The target is a DUF3224 domain-containing protein from Chloroflexota.

Target sequence: MSTTAKAIFSILEWDEKSFHEQAGEGKMTRAHVRYRYEGDLAGESTVEYLMAYPEVGDASYVGLQRFVGTLAGKTGSFVLQHIGTANQVDVFDQIEVVAGSATGELAGLRGHGKLAISGHAEGYPFAIEYEFV

Starting minibinder: REVPVPISMLSPGELLLLFIYIHEKLGALASRGRSERTPEGIRITMEIVFDPELQGRTKEDYERMAREIAEYYEAEGVRFSFRVEER

Modelled complex:
């Protein structure tokens, strides 16, 4: 049985730096980001993203996010894996709970979800479906 | 270039779009930003580092683009401050 957790988030810090740029190849960066979550997730997280900005096409990225706080009233921490794409108007991000990463009252957490931002979408940008095993 | 931001630009997810735009379209080498929710609305501060030799743009070009972005966000109720630094 799975349950849906929905949340909003705020970017507390964004620190992004190129580690590869060359004419004709686009750019790759590393971003360190801190978020605050409110909703079914309440707490803070840090994310390390690796970003690819090709000269043509959407940006692509991967990331690992460590969340600390509560999920539906249960306290602990866990790690989310991100694989995403973005352009000037849309973000699509596939999210997985890293199996075995959850601590405290969240031990055994499994889940997957998405972050979706588009011009006409309504509702929460962040959602995961989760269960405890 | 107009920042392609929907009417619900106040969400943190849309800030993700902005940080990507800064690097993708403006060619920043580094950026550091913060946002906070205040009684008056969302406040964003951002520091951008660029290299004019790589992009063929001047500091004045980047400052103009940063002002245009700030004006766009101000019209949407978001207070936006920029500082542009040359590498």
């Amino acid at each position: 049985m799975s349950t849906t957790a929905k949340a909003i988030f705020s970017i507390l810090e964004w620190d992004e730096k190129s580690f590869h740029e060359q004419a004709g190849e686009g750019k790759m960066t590393r971003a360190h980001v801190r978020y605050r979550y409110e909703g079914d997730l309440a707490g803070e997280s840090t994310v390390e993203y690796l970003m690819a900005y090709p000269e043509v096409g959407d940006a692509s990225y991967v990331g690992l996010q460590r969340f600390v706080g509560t999920l539906a009233g249960k306290t602990g921490s866990f790690v989310l894996q991100h694989i995403g794409t973005a352009n000037q108007v849309d973000v699509f991000d596939q999210i997985e709970v890293v199996a075995g990463s959850a601590t405290g009252e969240l031990a055994g957490l499994r889940g997957h979800g998405k972050l979706a931002i588009s011009g006409h979408a309504e509702g929460y940008p962040f959602a995961i479906e989760y269960e405890f095993v | 270039r107009e920042v392609p931001v929907p009417i619900s630009m106040l969400s943190p997810g849309e800030l993700l779009l902005l940080f990507i735009y800064i690097h993708e379209k403006l060619g920043a080498l580094a950026s550091r930003g913060r946002s906070e929710r205040t009684p008056e609305g969302i406040r964003i501060t951002m520091e951008i580092v660029f290299d004019p030799e790589l992009q063929g743009r001047t500091k004045e070009d980047y400052e103009r683009m940063a002002r245009e972005i700030a004006e766009y966000y101000e019209a949407e109720g978001v207070r936006f401050s920029f500082r542009v630094e040359e590498r």

All structures and outcomes here are model predictions, untested by experiment.

## Variant 1: E14F/L29T/A30E

In the starting binder, Glu14 has no steady partner, Leu29 pairs backbones with target Ser18 and touches Glu21, and Ala30 rests against target Lys17. The variant is a predicted gain and becomes the working design. Phe14 reaches target Ile117, Thr29 adds hydrogen bonds to target Ser18 and Glu21, and Glu30 stays against Lys17. Both the hydrophobic and polar additions may help.

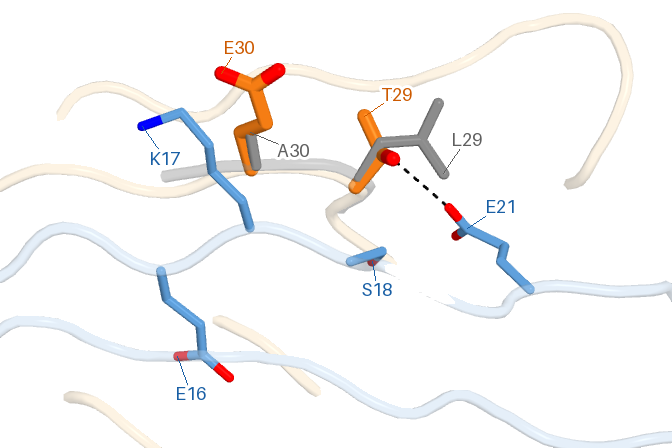
L29T/A30E beside target Lys17, Ser18 and Glu21, with old side chains gray, new ones orange and target residues blue. Dashes in these pictures mark polar contacts in a single prediction; only those that persist from model to model count as bonds in the text.

## Variant 2: T29K/S31D/L54I

Binder Thr29 and Leu54 both meet target Glu21, while Ser31 pairs backbones with target Glu16. Predicted affinity decreases, so the working design stands. Lys29 keeps only its backbone pairing, Ile54 grazes Glu21, and Asp31 puts a negative charge near Glu16. Lost hydrogen bonds and repulsion are plausible causes.

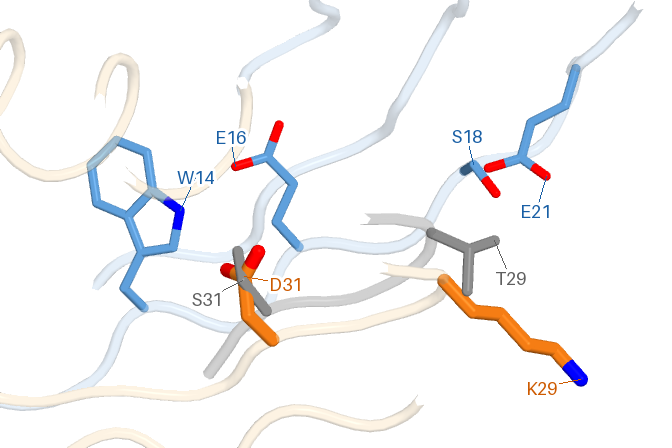
T29K/S31D near target Glu16, Ser18 and Glu21.

## Variant 3: F14M/L54F

Binder Phe14 lies against target Ile117, and loop residue Leu54 against target Glu21. The variant is inferior by the score and is dropped. Both contacts survive and Phe54 adds target Gln22, so the mutated residues' contacts do not explain the loss.

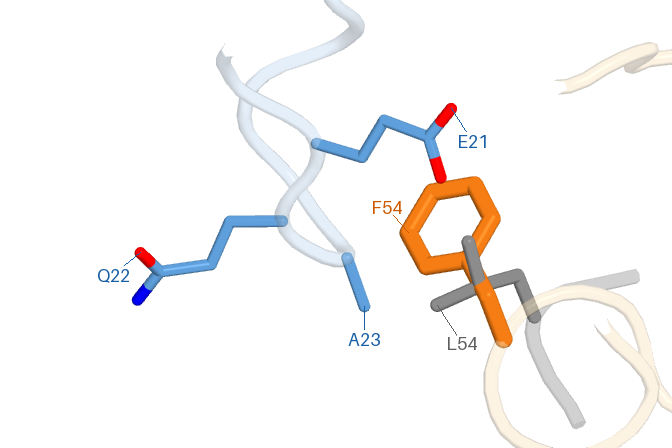
L54F beside target Glu21 and Gln22.

## Variant 4: R37K/L54M

Binder Arg37 touches target Ile8 and hydrogen-bonds to the Phe9 backbone; Leu54 meets target Glu21. The pair brings a predicted loss and is not kept. Met54 adds target Gln22, but Lys37 holds no steady contact, which may contribute.

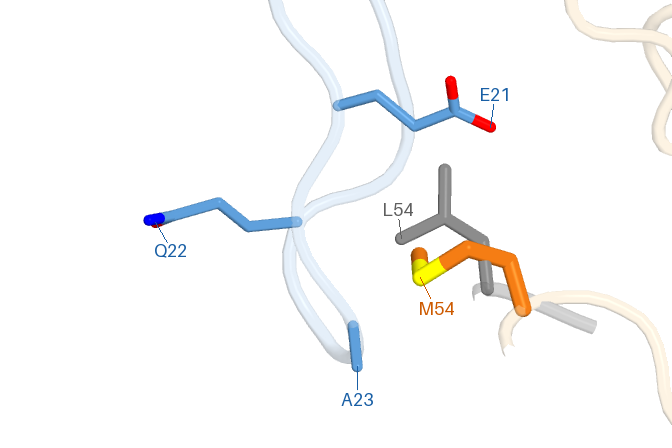
L54M beside target Glu21 and Gln22.

## Variant 5: S8Q/E76M

Neither Ser8, in the binder's first helix, nor Glu76, in its third, steadily touches the target. Predicted affinity increases, and both mutations carry forward. Gln8 reaches target Glu122 while Met76 stays out of contact, making the longer glutamine the likelier, though unproven, contributor.

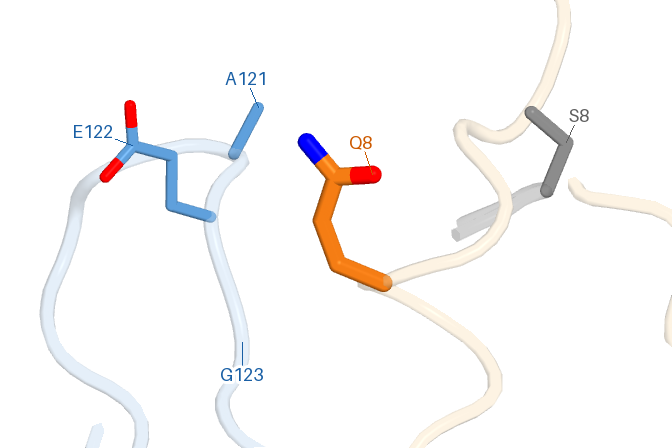
S8Q near target Glu122, with the old binder overlaid on the new pose.

## Variant 6: M9I/L16I/R37F

Binder Met9 touches target Ala121, Leu16 meets target Trp14 and Tyr49, and Arg37 engages target Ile8 through Ser10. Predicted affinity is essentially unchanged, and the working design stays. Ile9 loses contact, Ile16 trades target Tyr49 for Phe9, and Phe37 keeps only Ser10. These positions appear to allow some variation, unless opposing effects cancel.

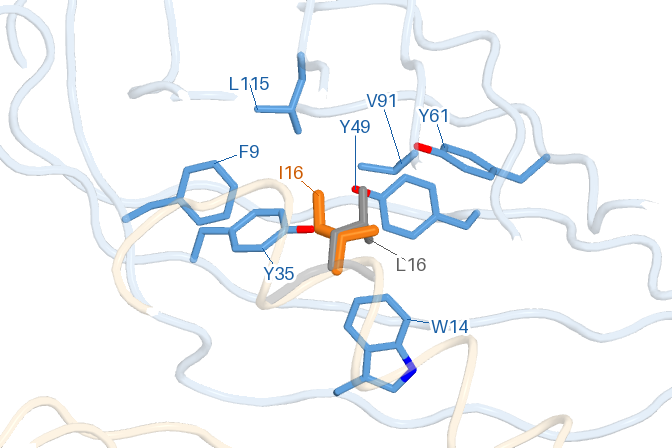
L16I among target Phe9, Trp14 and Tyr49.

## Variant 7: L15I/L17F/T29N

Binder Leu15 brushes target Phe9 through Ile11, Leu17 lies along target Gln88 through Asp90, and Thr29 bonds to target Ser18 and Glu21. The set is predicted to destabilize the complex and is dropped. Ile15 meets target Ile11, Phe17 adds target Ile117, and Asn29 preserves the hydrogen bonds. The pose shifts, perhaps to fit the bulkier ring, and binder Ile20 leaves target Trp14.

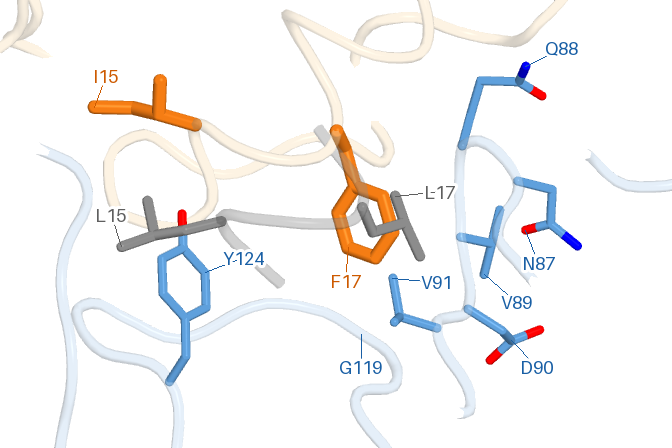
L17F/L15I with target Gln88, Val89 and Asp90.

## Variant 8: I20P/E24R

In the binder's second helix, Ile20 nestles among target Trp14, Met51, Tyr53, Tyr61 and Ala86; Glu24 also touches Tyr53. A large predicted loss leaves the working design in place. In a shifted pose, Arg24 bonds to the target backbone at Pro54 and Gly57, but Pro20 retains only Trp14 and Tyr53. Proline probably underfills this pocket and distorts the helix.

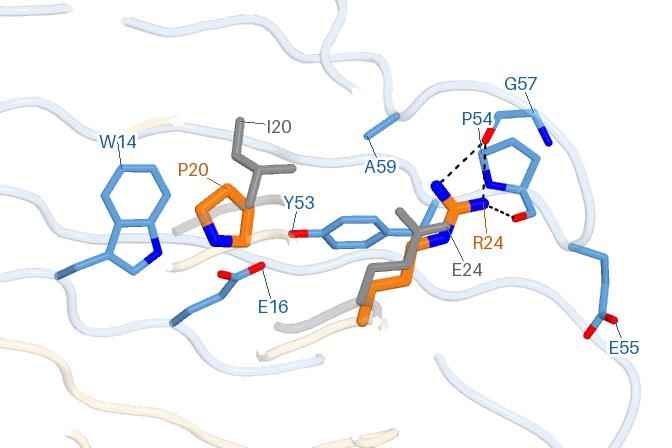
I20P/E24R near target Trp14, Tyr53, Pro54 and Gly57.

## Variant 9: M9I/P12V/E24G

Binder Met9 contacts target Ala121, Pro12 target Ile8 and Phe9, and Glu24 target Tyr53. Predicted affinity decreases, and nothing is kept. The pose moves, and all three positions lose most or all of their contact. Glycine may also loosen the helix.

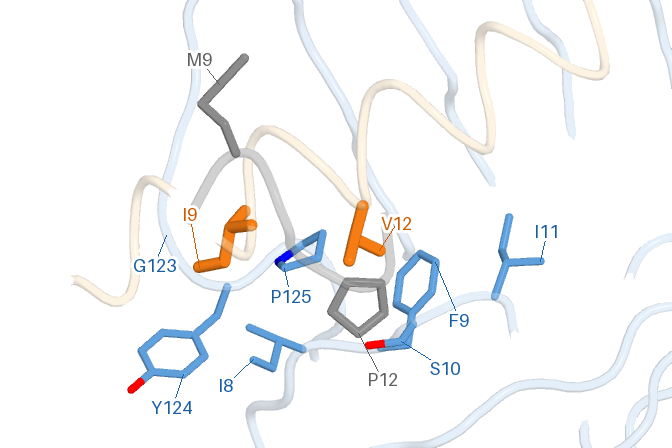
P12V/M9I near target Ile8 and Phe9, with the old binder overlaid on the new pose.

## Variant 10: F19I/E24I/L54N

Binder Phe19 covers target Ile11 and Trp14, while Glu24 meets target Tyr53 and Leu54 target Glu21. The variant is far inferior by the score and is discarded. The binder shifts: Ile19 loses Ile11, Ile24 adds target Asn87, and Asn54 hardly reaches Glu21. Removing the ring may leave a hydrophobic patch poorly covered.

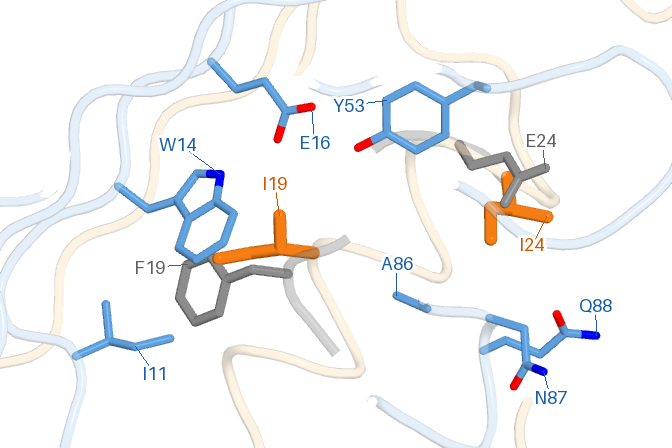
E24I/F19I with target Ile11, Trp14, Tyr53 and Asn87.

## Variant 11: I20A/T29N/S31Q

Binder Ile20 fills the pocket beside target Trp14, while Thr29 and Ser31 pair with target Ser18 and Glu16. Predicted affinity decreases sharply, and the working design stands. The model cannot place this binder reliably. Alanine plausibly leaves the pocket empty, though its effect is not isolated.

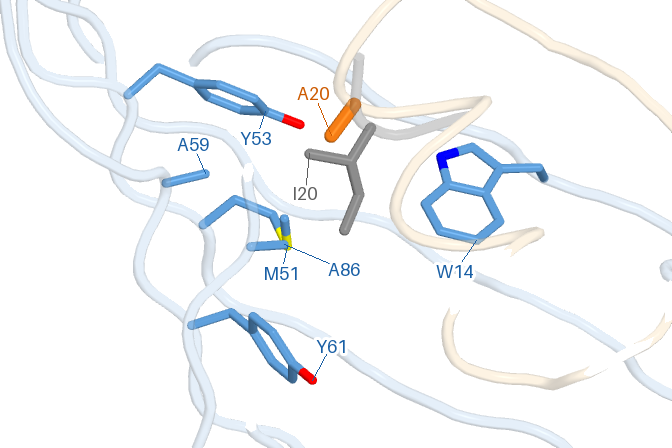
I20A among target Trp14, Met51, Tyr53 and Tyr61.

## Variant 12: L18S/K25A/E30Q

Binder Leu18 and Lys25 lack steady partners, and Glu30 rests against target Lys17. The combination is predicted to stabilize the complex and becomes the working design. Ser18 and Ala25 remain out of contact, while Gln30 keeps Lys17 and hydrogen-bonds to target Asp15. A neutral amide may suit these oppositely charged neighbors better than an acid does.

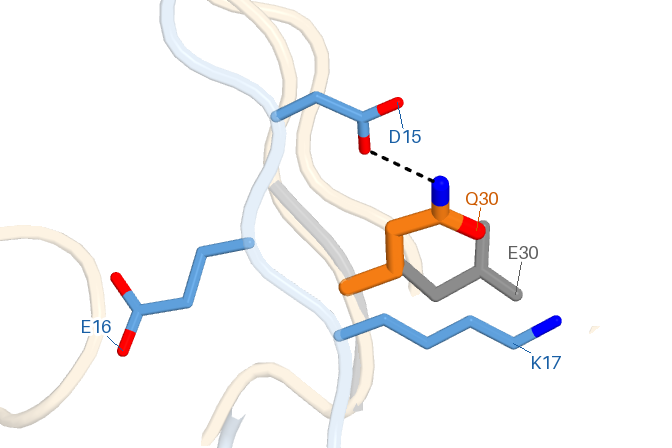
E30Q beside target Asp15 and Lys17.

## Variant 13: Q8M/P12M/Y72L

Binder Gln8 skims target Glu122 and Gly123, Pro12 sits on target Ile8 and Phe9, and Tyr72 grazes target His120. The result is a predicted loss and is not adopted. Met12 reaches target Phe9, Leu115 and Phe126, while Met8 and Leu72 have no steady partners. The new packing may not repay the loss of proline's rigidity and the peripheral contacts.

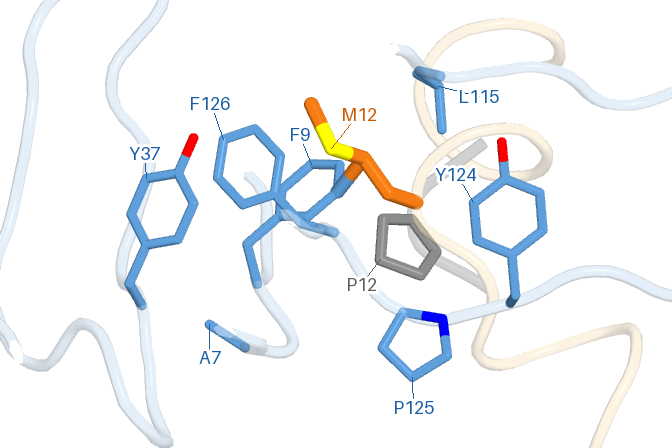
P12M among target Phe9, Leu115 and Phe126.

## Variant 14: H23R/G27R/T29K

Binder His23 bonds to target Glu16 and touches Tyr53, Gly27 brushes target Glu21 and Lys27, and Thr29 bonds to target Ser18 and Glu21. The predicted loss is large, and the variant is set aside. No reliable pose emerges. Three long, positive side chains might crowd this region and repel target Lys27.

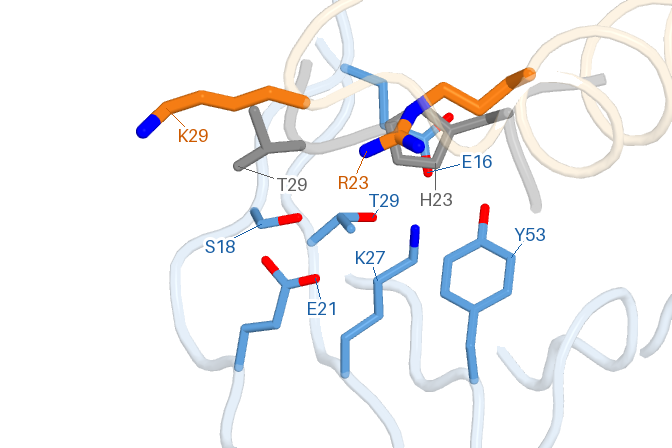
H23R/T29K near target Glu16, Glu21 and Lys27.

## Variant 15: F14Y/L15Y/L54V

Binder Phe14 now only grazes target Ile117, Leu15 skims target Phe9 through Ile11, and Leu54 meets target Glu21. Predicted affinity decreases greatly, so none carries forward. Tyr14 brushes target Ser118, Ala121 and Tyr124, Tyr15 loses contact, and Val54 keeps Glu21. The tyrosines may drive the accompanying shift, which pulls binder Pro12 off target Ile8 and Phe9.

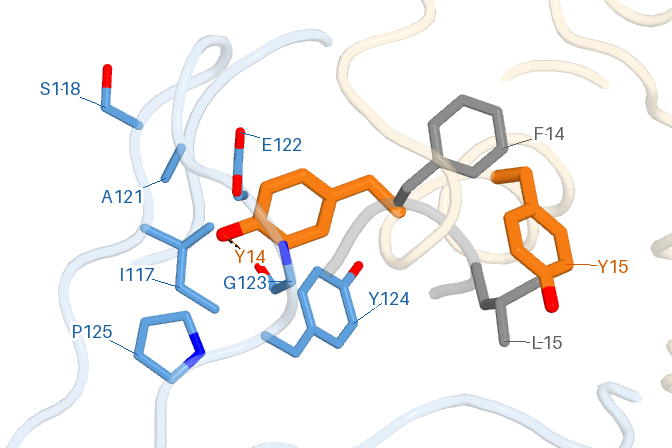
F14Y/L15Y near target Ile117, Ser118 and Tyr124, with the old binder overlaid on the new pose.

## Variant 16: L15V/G33L/L54K

Binder Gly33 pairs backbones with target Trp14, Leu15 lightly touches target Phe9 through Ile11, and Leu54 contacts target Glu21. The set is predicted to destabilize the complex severely and is dropped. Its pose is uncertain, but a leucine at 33 could obstruct the close approach of the strands.

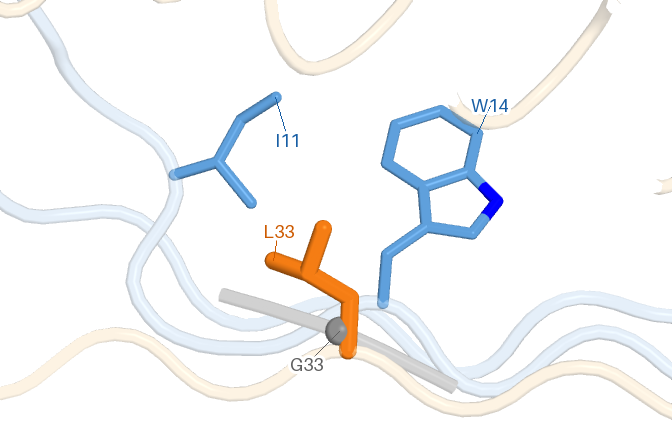
G33L beside target Ile11 and Trp14.

## Variant 17: G13L/S31M

Binder Gly13 just reaches target Val91, Leu115 and Ile117, and Ser31 pairs with target Glu16. By the score, the variant is far inferior to the working design, which stays. Leu13 presses on target Phe9, Leu115, Ile117 and Tyr124; Met31 keeps its pairing and adds target Trp14. These added contacts do not explain the loss, although overpacking is possible.

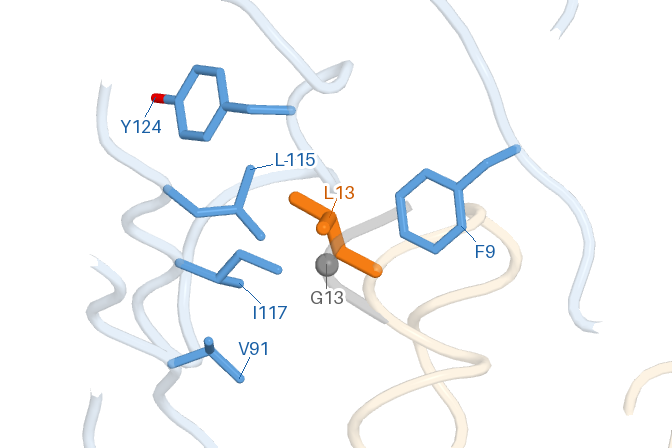
G13L among target Phe9, Leu115, Ile117 and Tyr124.

## Variant 18: I20P/Q30S

Binder Ile20 occupies the pocket beside target Trp14, and Gln30 engages target Asp15 and Lys17. The pair gives a large predicted loss and is discarded. No dependable pose results. As in variant 8, proline probably disrupts both helix and pocket packing, and serine may be too short to reach Asp15.

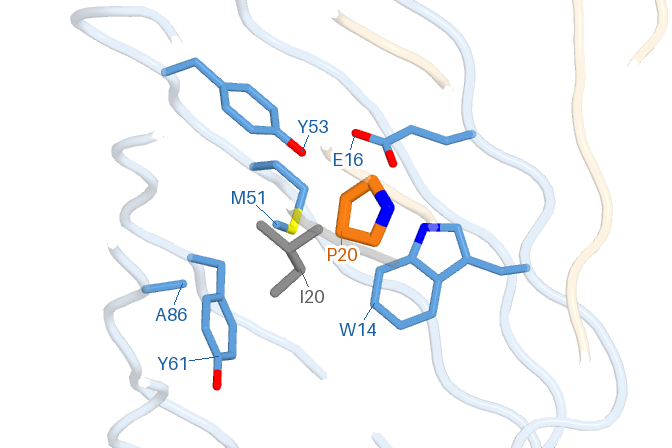
I20P among target Trp14, Met51, Tyr53 and Tyr61.

## The final design

Variant 12 is the best overall and is far superior to the start by the score, with a confidently modelled interface. It carries S8Q/E14F/L18S/K25A/L29T/A30Q/E76M.

Final sequence: REVPVPIQMLSPGFLLLSFIYIHEALGATQSRGRSERTPEGIRITMEIVFDPELQGRTKEDYERMAREIAEYYEAMGVRFSFRVEER

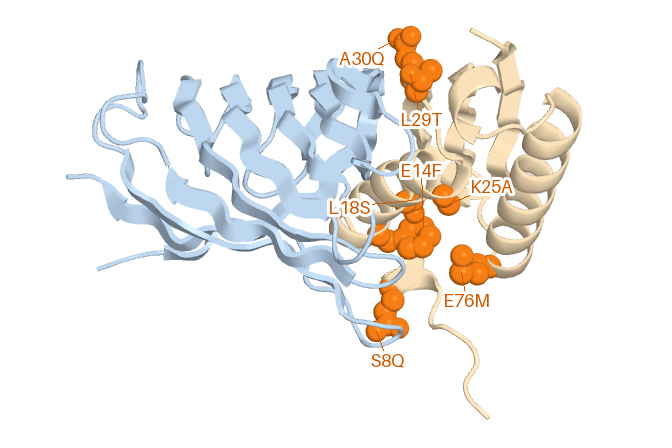
The final complex, with the target pale blue, the binder pale orange and side chains changed from the start as orange spheres.

## What the target wants

The predictions favor a hydrophobic helix face beside a paired strand. On the binder's helix, Ile20 fills the pocket of target Trp14, Met51, Tyr53, Tyr61 and Ala86, with Leu16 and aromatic Phe19 also covering Trp14. Pro12 sits on target Ile8 and Phe9, Leu17 follows target Gln88 through Val91, and His23 bonds to target Glu16.

Binder positions 29, 31, 33 and 35 pair backbones with target Ser18, Glu16, Trp14 and Ile11. The favored strand residues here are uncharged: Thr29 bonding to target Glu21, Gln30 to target Asp15, and small Ser31 and Gly33.

The predictions disfavor proline or alanine at binder position 20, bulk at 13 or 33, an acid at 31, and added positive charge across 23, 27 and 29. Every variant replacing binder Leu54 also fares worse. Because the mutations always come in groups, each of these preferences is an inference.